# Side-chain changes in a minibinder against Sphingopyxis DnaJ

A binder at this site must cover exposed aliphatic and aromatic side chains while accommodating the charged groups, mostly acidic, that lie among them. Burying the first is generally favorable, whereas taking water from the second has a cost. The target is the molecular chaperone DnaJ from an unclassified Sphingopyxis, possibly a single domain of it.

Target sequence: MTDLQFTDRYAALGMAPPDPATMCHGQCEGTGVYPIHKDDGSLTEAERAAWEAAEKAAPDEDGWHFIKCADCNGTGKSAAAHG

Starting minibinder, 88 residues: SKLSKSEKRFLKNVIRALEKDPNAVNEIVRTMSLEHLKLFAGSSPKSKFFVAMVLRRQANPKARLSKTHKYFAVHFMKKVAREILAAQ

Structure prediction before any mutation:
């Protein structure tokens, strides 16, 4: 019941609704990517490099880029140990 | 596009609250209506991530915003609110 309400709200907002049972609960909020900022002092070396590559390819005036979520490998869905 | 009085007041209040105290974003995200959330919706990755973040926090009040997600939300809400109000 609650899961159906949340799915309908995504669709009402013009988004593809995720499956709440399988969506990634990591930093990506189920989208497969998450934002990092140029001034974030806690970025890993890999995050910094990804930020720099994205900025070189398409600068963002406010310093934000989205990088692939490692928890779901960019899929937006939890890694399932399903055989 | 024509904003309702409720929408205008909400956007002005968001800007004022977040300029005064960025931590006000936590309550705004938890409590904003679907009608007001639609003002931030769109096809961009920033819009899609913001909406997903808000919906997840409203579905589970114990799911807290990380420092980076708070900073993103504050930035995005202020920028979009200012853009919408300027277009009026």
């Amino acid at each position: 019941m609650t899961d159906l309400q949340f799915t309908d709200r995504y669709a009402a907002l013009g988004m593809a609704p995720p499956d709440p049972a399988t969506m990634c609960h990591g930093q990506c909020e189920g989208t497969g990517v998450y934002p990092i900022h140029k001034d974030d002092g806690s970025l890993t070396e890999a995050e910094r490099a990804a930020w720099e590559a994205a900025e070189k390819a398409a600068p963002d005036e406010d310093g934000w880029h989205f990088i692939k979520c490692a928890d779901c490998n960019g899929t937006g869905k939890s890694a399932a140990a399903h055989g | 596009s024509k904003l309702s009085k409720s929408e205008k007041r909400f956007l002005k209040n968001v800007i004022r609250a977040l300029e005064k105290d960025p931590n006000a974003v936590n309550e705004i995200v938890r409590t904003m209506s679907l009608e007001h959330l639609k003002l931030f919706a769109g096809s961009s990755p920033k819009s899609k991530f913001f909406v997903a973040m808000v919906l997840r926090r409203q579905a589970n009040p114990k799911a807290r915003l990380s420092k980076t997600h708070k900073y993103f939300a504050v930035h995005f809400m202020k920028k979009v609110a200012r853009e919408i109000l300027a277009a009026q």

All structures and binding effects described here come from computation rather than measurement. Each variant is made from the best design so far, called the template, and compared with it.

## 1. Leucine 34 to isoleucine and arginine 57 to alanine

The complex with this variant is predicted to be less tight than with the template, here the starting design. In binder helix 3, Ile34 settles against target Arg9, which leucine only grazes. In helix 4, Ala57 gives up the salt bridge to target Glu29, and binder His69 also loses its hydrogen bond to that carboxylate. Poorer pairing of Glu29 may contribute, but the two changes are not separated.

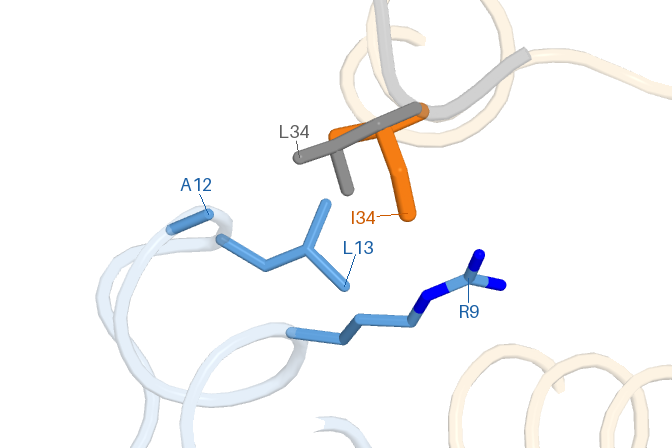
Leucine 34 to isoleucine, with the old side chain gray, the new one orange, and target Arg9, Ala12 and Leu13 blue. These views use one predicted model apiece and draw its polar contacts as dashes; the text counts only contacts that most of the models share.

## 2. Alanine 52 to proline and arginine 57 to leucine

The binder bearing these helix 4 changes is modelled to engage the target about as tightly as the template does. Pro52 gains contact with target Met15, while Leu57 loses the bridge to target Glu29. Either that bridge is dispensable or the new packing offsets its loss. The template stays unchanged.

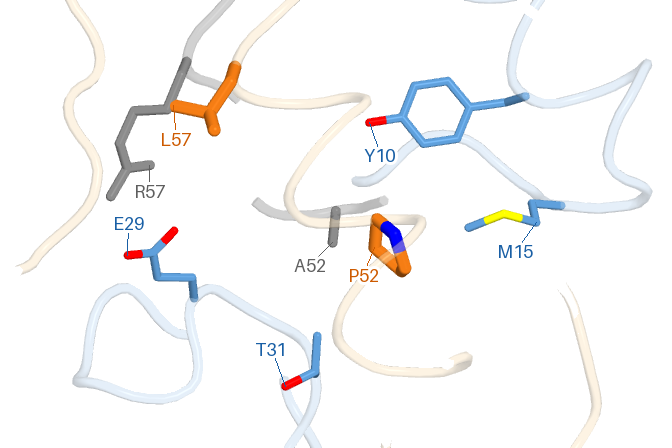
Alanine 52 to proline and arginine 57 to leucine, with target Tyr10, Met15, Glu29 and Thr31.

## 3. Alanine 41 to leucine and phenylalanine 49 to tyrosine

Once these changes are introduced, the design becomes a weaker predicted binder. Leu41, in a loop, rests on target Leu13. Tyr49, in helix 4, keeps the ring's contacts and adds a hydrogen bond to the backbone of target Gln27. However, binder Arg56 loses its hydrogen bonds to the target backbone, and binder Thr68 its bond to target Asp40, which may outweigh the gains.

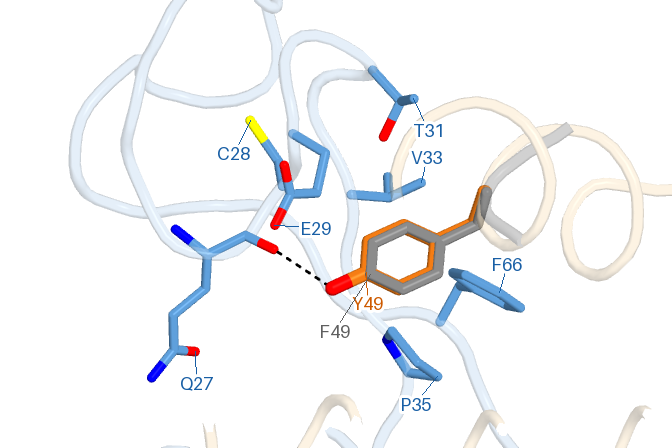
Phenylalanine 49 to tyrosine, among target Gln27, Cys28, Glu29, Pro35 and Phe66.

## 4. Arginine 56 to leucine

This helix 4 change is expected to leave affinity essentially intact. Arg56 bridges to target Glu29 and hydrogen-bonds to the backbone of target His25 and Gly26. Leucine instead lies against target Phe6, Met23 and Glu29, suggesting that nonpolar packing can replace those polar links. The template keeps arginine.

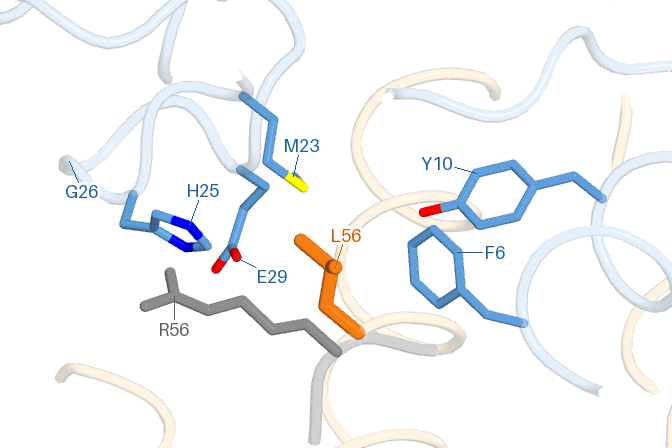
Arginine 56 to leucine, with target Phe6, Met23, His25, Gly26 and Glu29.

## 5. Phenylalanine 72 to glutamine

With this helix 5 change, computed binding comes out about equal to the template's. Gln72 still touches target Pro35 and Trp64 but no longer reaches Phe66. Contacts elsewhere shift both ways: binder Ser66 gains a hydrogen bond to target Gln27, while binder Thr68 loses its bond to target Asp40. The ring appears replaceable, though it stays in the template.

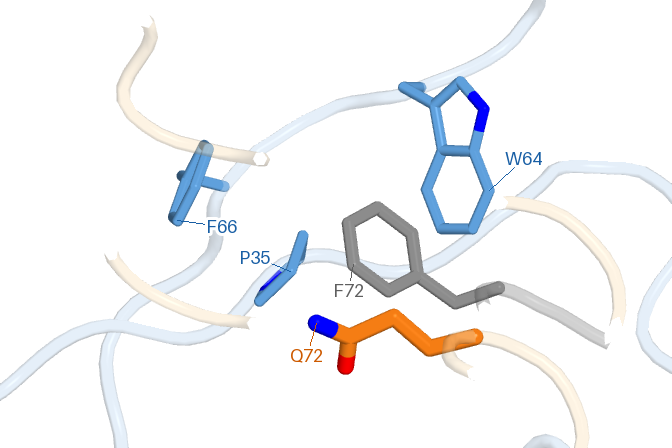
Phenylalanine 72 to glutamine, beside target Pro35, Trp64 and Phe66.

## 6. Histidine 69 to valine

In predicted binding, this change is neither a gain nor a loss. His69, in helix 5, touches target Pro35 and hydrogen-bonds to target Glu29 and the Gln27 backbone, whereas valine makes no lasting contact. Those bonds may do little more than repay the cost of displacing water. Histidine is retained.

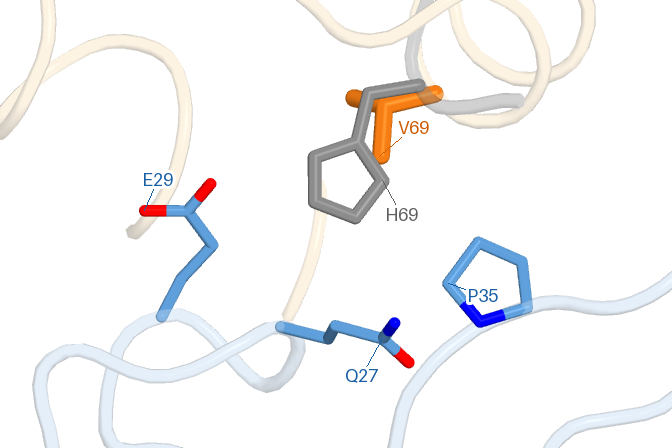
Histidine 69 to valine, with target Gln27, Glu29 and Pro35.

## 7. Proline 45 to leucine

This variant is predicted to form about as tight a complex as the template. Leu45, early in helix 4, keeps proline's contact with target Phe66 and extends to target Val33. The added nonpolar contact brings no evident benefit, and the change is not carried forward.

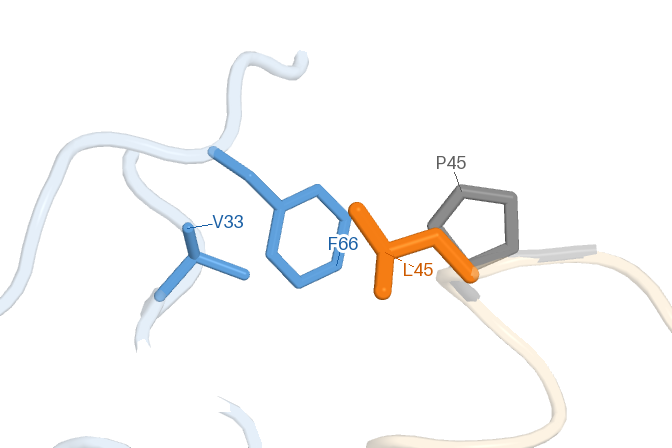
Proline 45 to leucine, near target Val33 and Phe66.

## 8. Leucine 34 to isoleucine and alanine 59 to arginine

The binder bearing this pair is computed to hold the target about as tightly as the template does. Ile34 again meets target Arg9. Arg59, in helix 4, keeps contact with target Phe6, reaches Pro20 and hydrogen-bonds to the Pro18 backbone. Nearby packing rearranges, with binder Val51 leaving target Met15 and binder Leu55 moving onto it, so gains and losses may cancel. Neither change is kept.

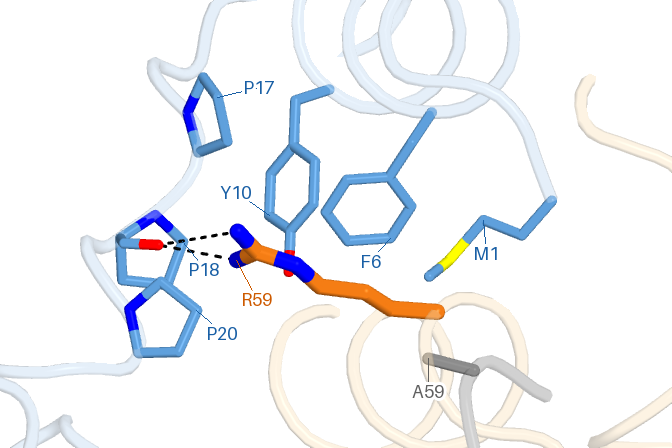
Alanine 59 to arginine, with target Phe6, Tyr10, Pro18 and Pro20.

## 9. Phenylalanine 49 to tyrosine

Once this change is introduced alone, predicted binding weakens. The ring still lies against target Cys28, Glu29, Tyr34, Pro35 and Phe66, and the hydrogen bond to the Gln27 backbone forms again. Yet binder Leu55 parts from target Leu13, and binder Arg56 loses packing with target His25 and its bond to Gly26. The hydroxyl may be costly to bury or may displace helix 4, and it could account for the loss in variant 3.

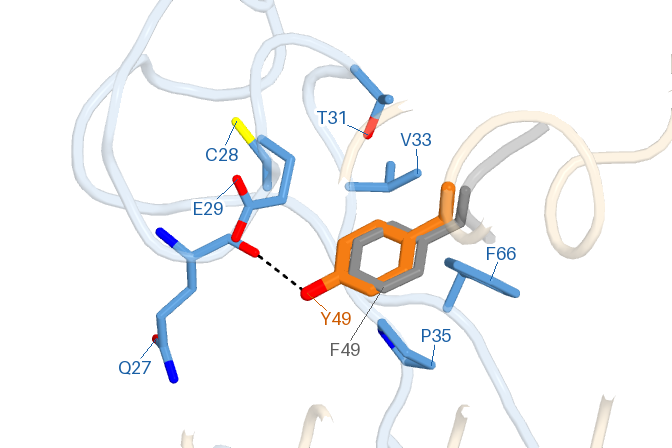
Phenylalanine 49 to tyrosine, with target Gln27, Cys28, Glu29, Pro35 and Phe66.

## 10. Arginine 56 to asparagine and threonine 68 to phenylalanine

These changes are expected to leave affinity much as it is. Asn56 replaces arginine's contacts with hydrogen bonds to the side chain and backbone of target Glu29. Phe68, in helix 5, trades a hydrogen bond to target Asp40 and contact with Trp64 for packing against Gln27 and Asp40. The exchanges appear to balance, and neither enters the template.

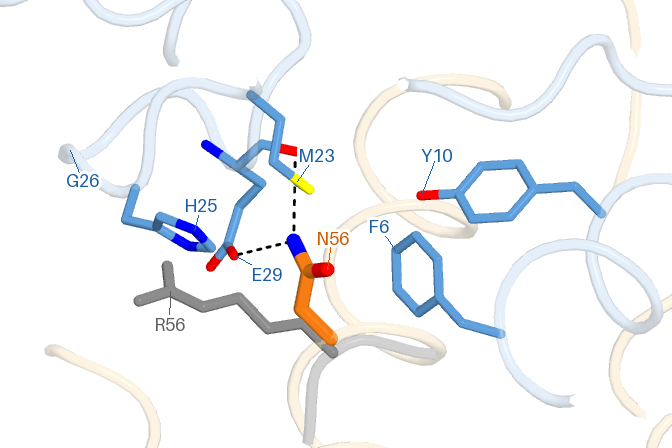
Arginine 56 to asparagine, with target Met23, His25, Gly26 and Glu29.

## 11. Lysine 46 to glutamate

With this charge reversal in helix 4, modelled binding comes out stronger than for the template. Glu46 keeps the contact with target Phe66 but loses lysine's salt bridge to target Asp60, and binder Leu55 and Arg56 also shed contacts. The contacts do not explain the gain. One possibility is that glutamate stabilizes the binder, since negative charge suits the start of a helix and this sequence is rich in lysine and arginine. This variant becomes the template.

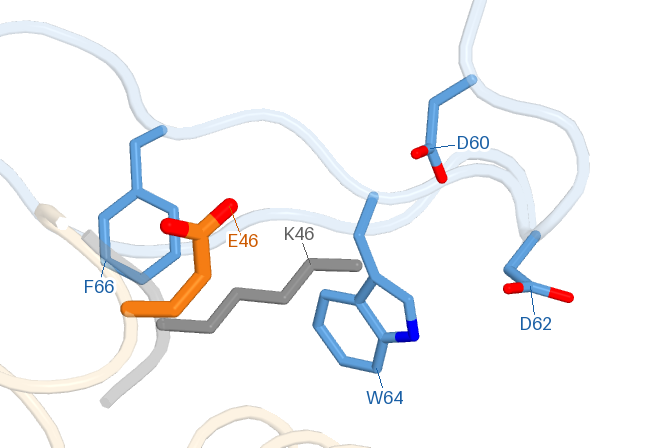
Lysine 46 to glutamate, with target Asp60, Asp62, Trp64 and Phe66.

## 12. Alanine 52 to methionine and methionine 53 to glutamine

In computed binding, this helix 4 pair is neither an advance nor a setback. Met52 reaches target Met15, Pro18 and Thr31, where alanine makes only glancing contacts, but Gln53 largely withdraws from target Glu29. Packing seems to be redistributed without net benefit, and the template stands.

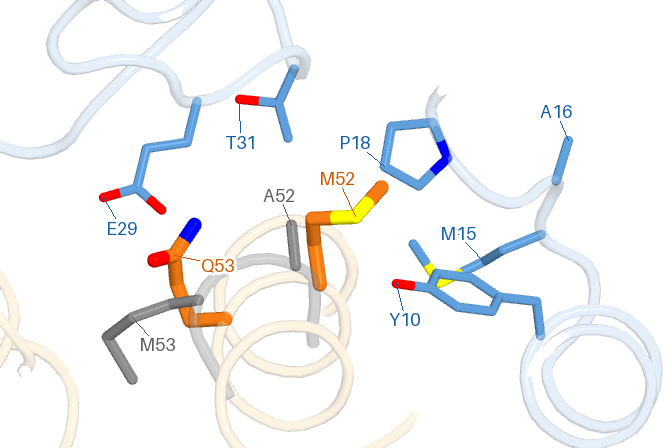
Alanine 52 to methionine and methionine 53 to glutamine, with target Met15, Pro18, Glu29 and Thr31.

## 13. Methionine 53 to leucine and alanine 59 to lysine

The complex with this variant is predicted to be tighter than with the template. Leu53 rests against target Glu29 as methionine does. Ala59 touches only target Met1 in the template, whereas Lys59 lies along Met1, Asp3 and Phe6 and forms a salt bridge with Asp3. Binder Ala41, Ala52 and Arg56 also gain contacts. Lysine's hydrocarbon stem and charged tip plausibly suit this mixed surface, although its effect is not isolated from leucine's. Both changes join Glu46 in the template.

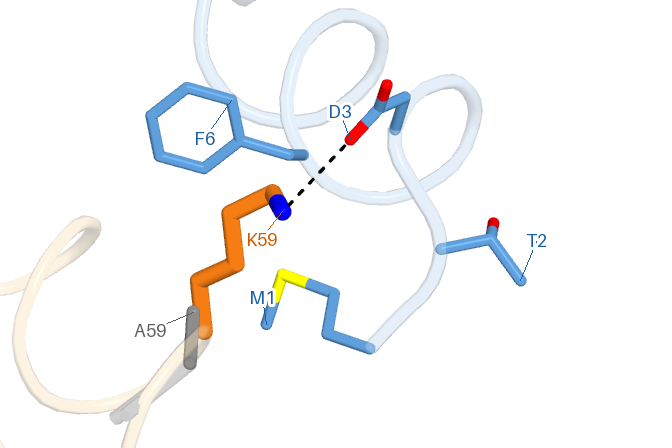
Alanine 59 to lysine, with target Met1, Thr2, Asp3 and Phe6.

## 14. Tyrosine 71 to phenylalanine

The binder bearing this helix 5 change is expected to engage the target about as tightly as the template does. Tyr71 contacts target Trp64, and Phe71 adds His37, Asp39 and Asp40. These polar partners may offer a nonpolar ring little, and binder Arg56 meanwhile leaves target Phe6 and Met23 for His25. Tyrosine is retained.

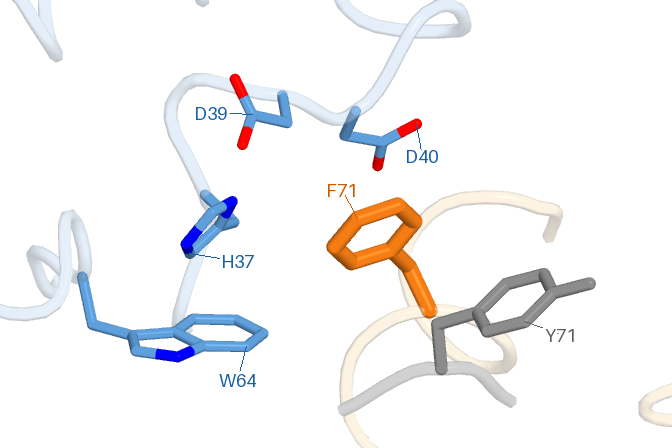
Tyrosine 71 to phenylalanine, with target His37, Asp39, Asp40 and Trp64.

## 15. Alanine 63 to lysine and tyrosine 71 to phenylalanine

Once both changes are introduced, the design is predicted to be neither a tighter nor a weaker binder. Phe71 repeats its contacts from variant 14. Lys63 only brushes target His25 and Glu29 from a loop where alanine has no stable contact, so its charge probably remains in solvent. Neither change is adopted.

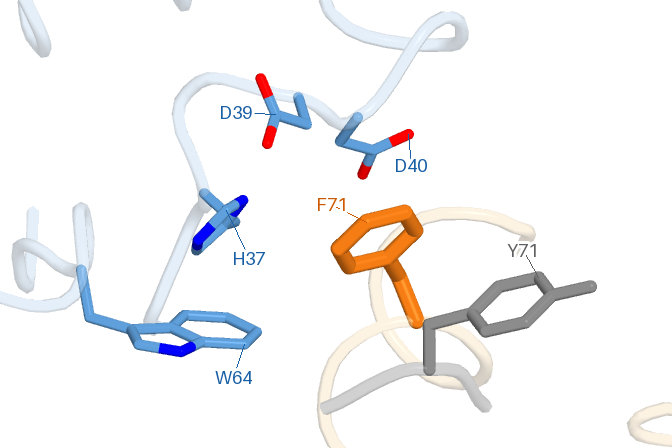
Tyrosine 71 to phenylalanine in the paired variant, beside target His37, Asp39, Asp40 and Trp64.

## 16. Proline 45 to leucine

On the current template, this change is expected to lower affinity. Leu45 adds target Val33 to the Phe66 contact, just as in the neutral variant 7. Now, however, binder Ala52 and Arg56 lose packing against target Glu29, and Arg56 also against target Phe6, despite new contacts from binder residues 66 to 68. The difference suggests that tolerance of leucine depends on the rest of helix 4.

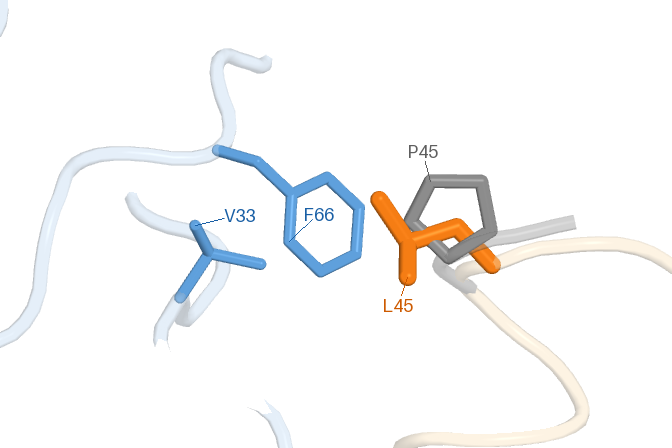
Proline 45 to leucine, with target Val33 and Phe66.

## The resulting design and the target's preferences

The best design is variant 13, which carries lysine 46 to glutamate, methionine 53 to leucine and alanine 59 to lysine. It is predicted to bind far better than the starting design, and its interface is modelled with confidence.

Final sequence: SKLSKSEKRFLKNVIRALEKDPNAVNEIVRTMSLEHLKLFAGSSPESKFFVALVLRRQKNPKARLSKTHKYFAVHFMKKVAREILAAQ

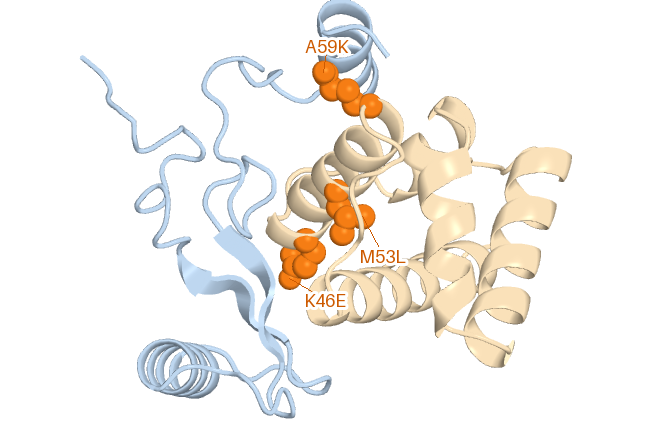
The whole final complex, with the target pale blue, the binder pale orange, and the changed side chains Glu46, Leu53 and Lys59 as orange spheres.

The predictions favor an interface centered on binder helix 4, with phenylalanine at position 49 against target Tyr34, Pro35 and Phe66. Binder Leu34, Leu37, Val51 and Leu55 provide aliphatic cover for the target surface from Phe6 to Met15, and helix 5 lies across target Trp64. The favored changes are glutamate at 46 and, as a pair, leucine at 53 with a lysine at 59 that reaches target Asp3.

Binder positions 56, 69, 71 and 72 each accept a different side chain with little predicted effect, so a contact need not be essential, nor an added one useful. The predictions argue against tyrosine at 49, against isoleucine at 34 combined with alanine at 57, and against leucine in place of Pro45 once the favored changes are present.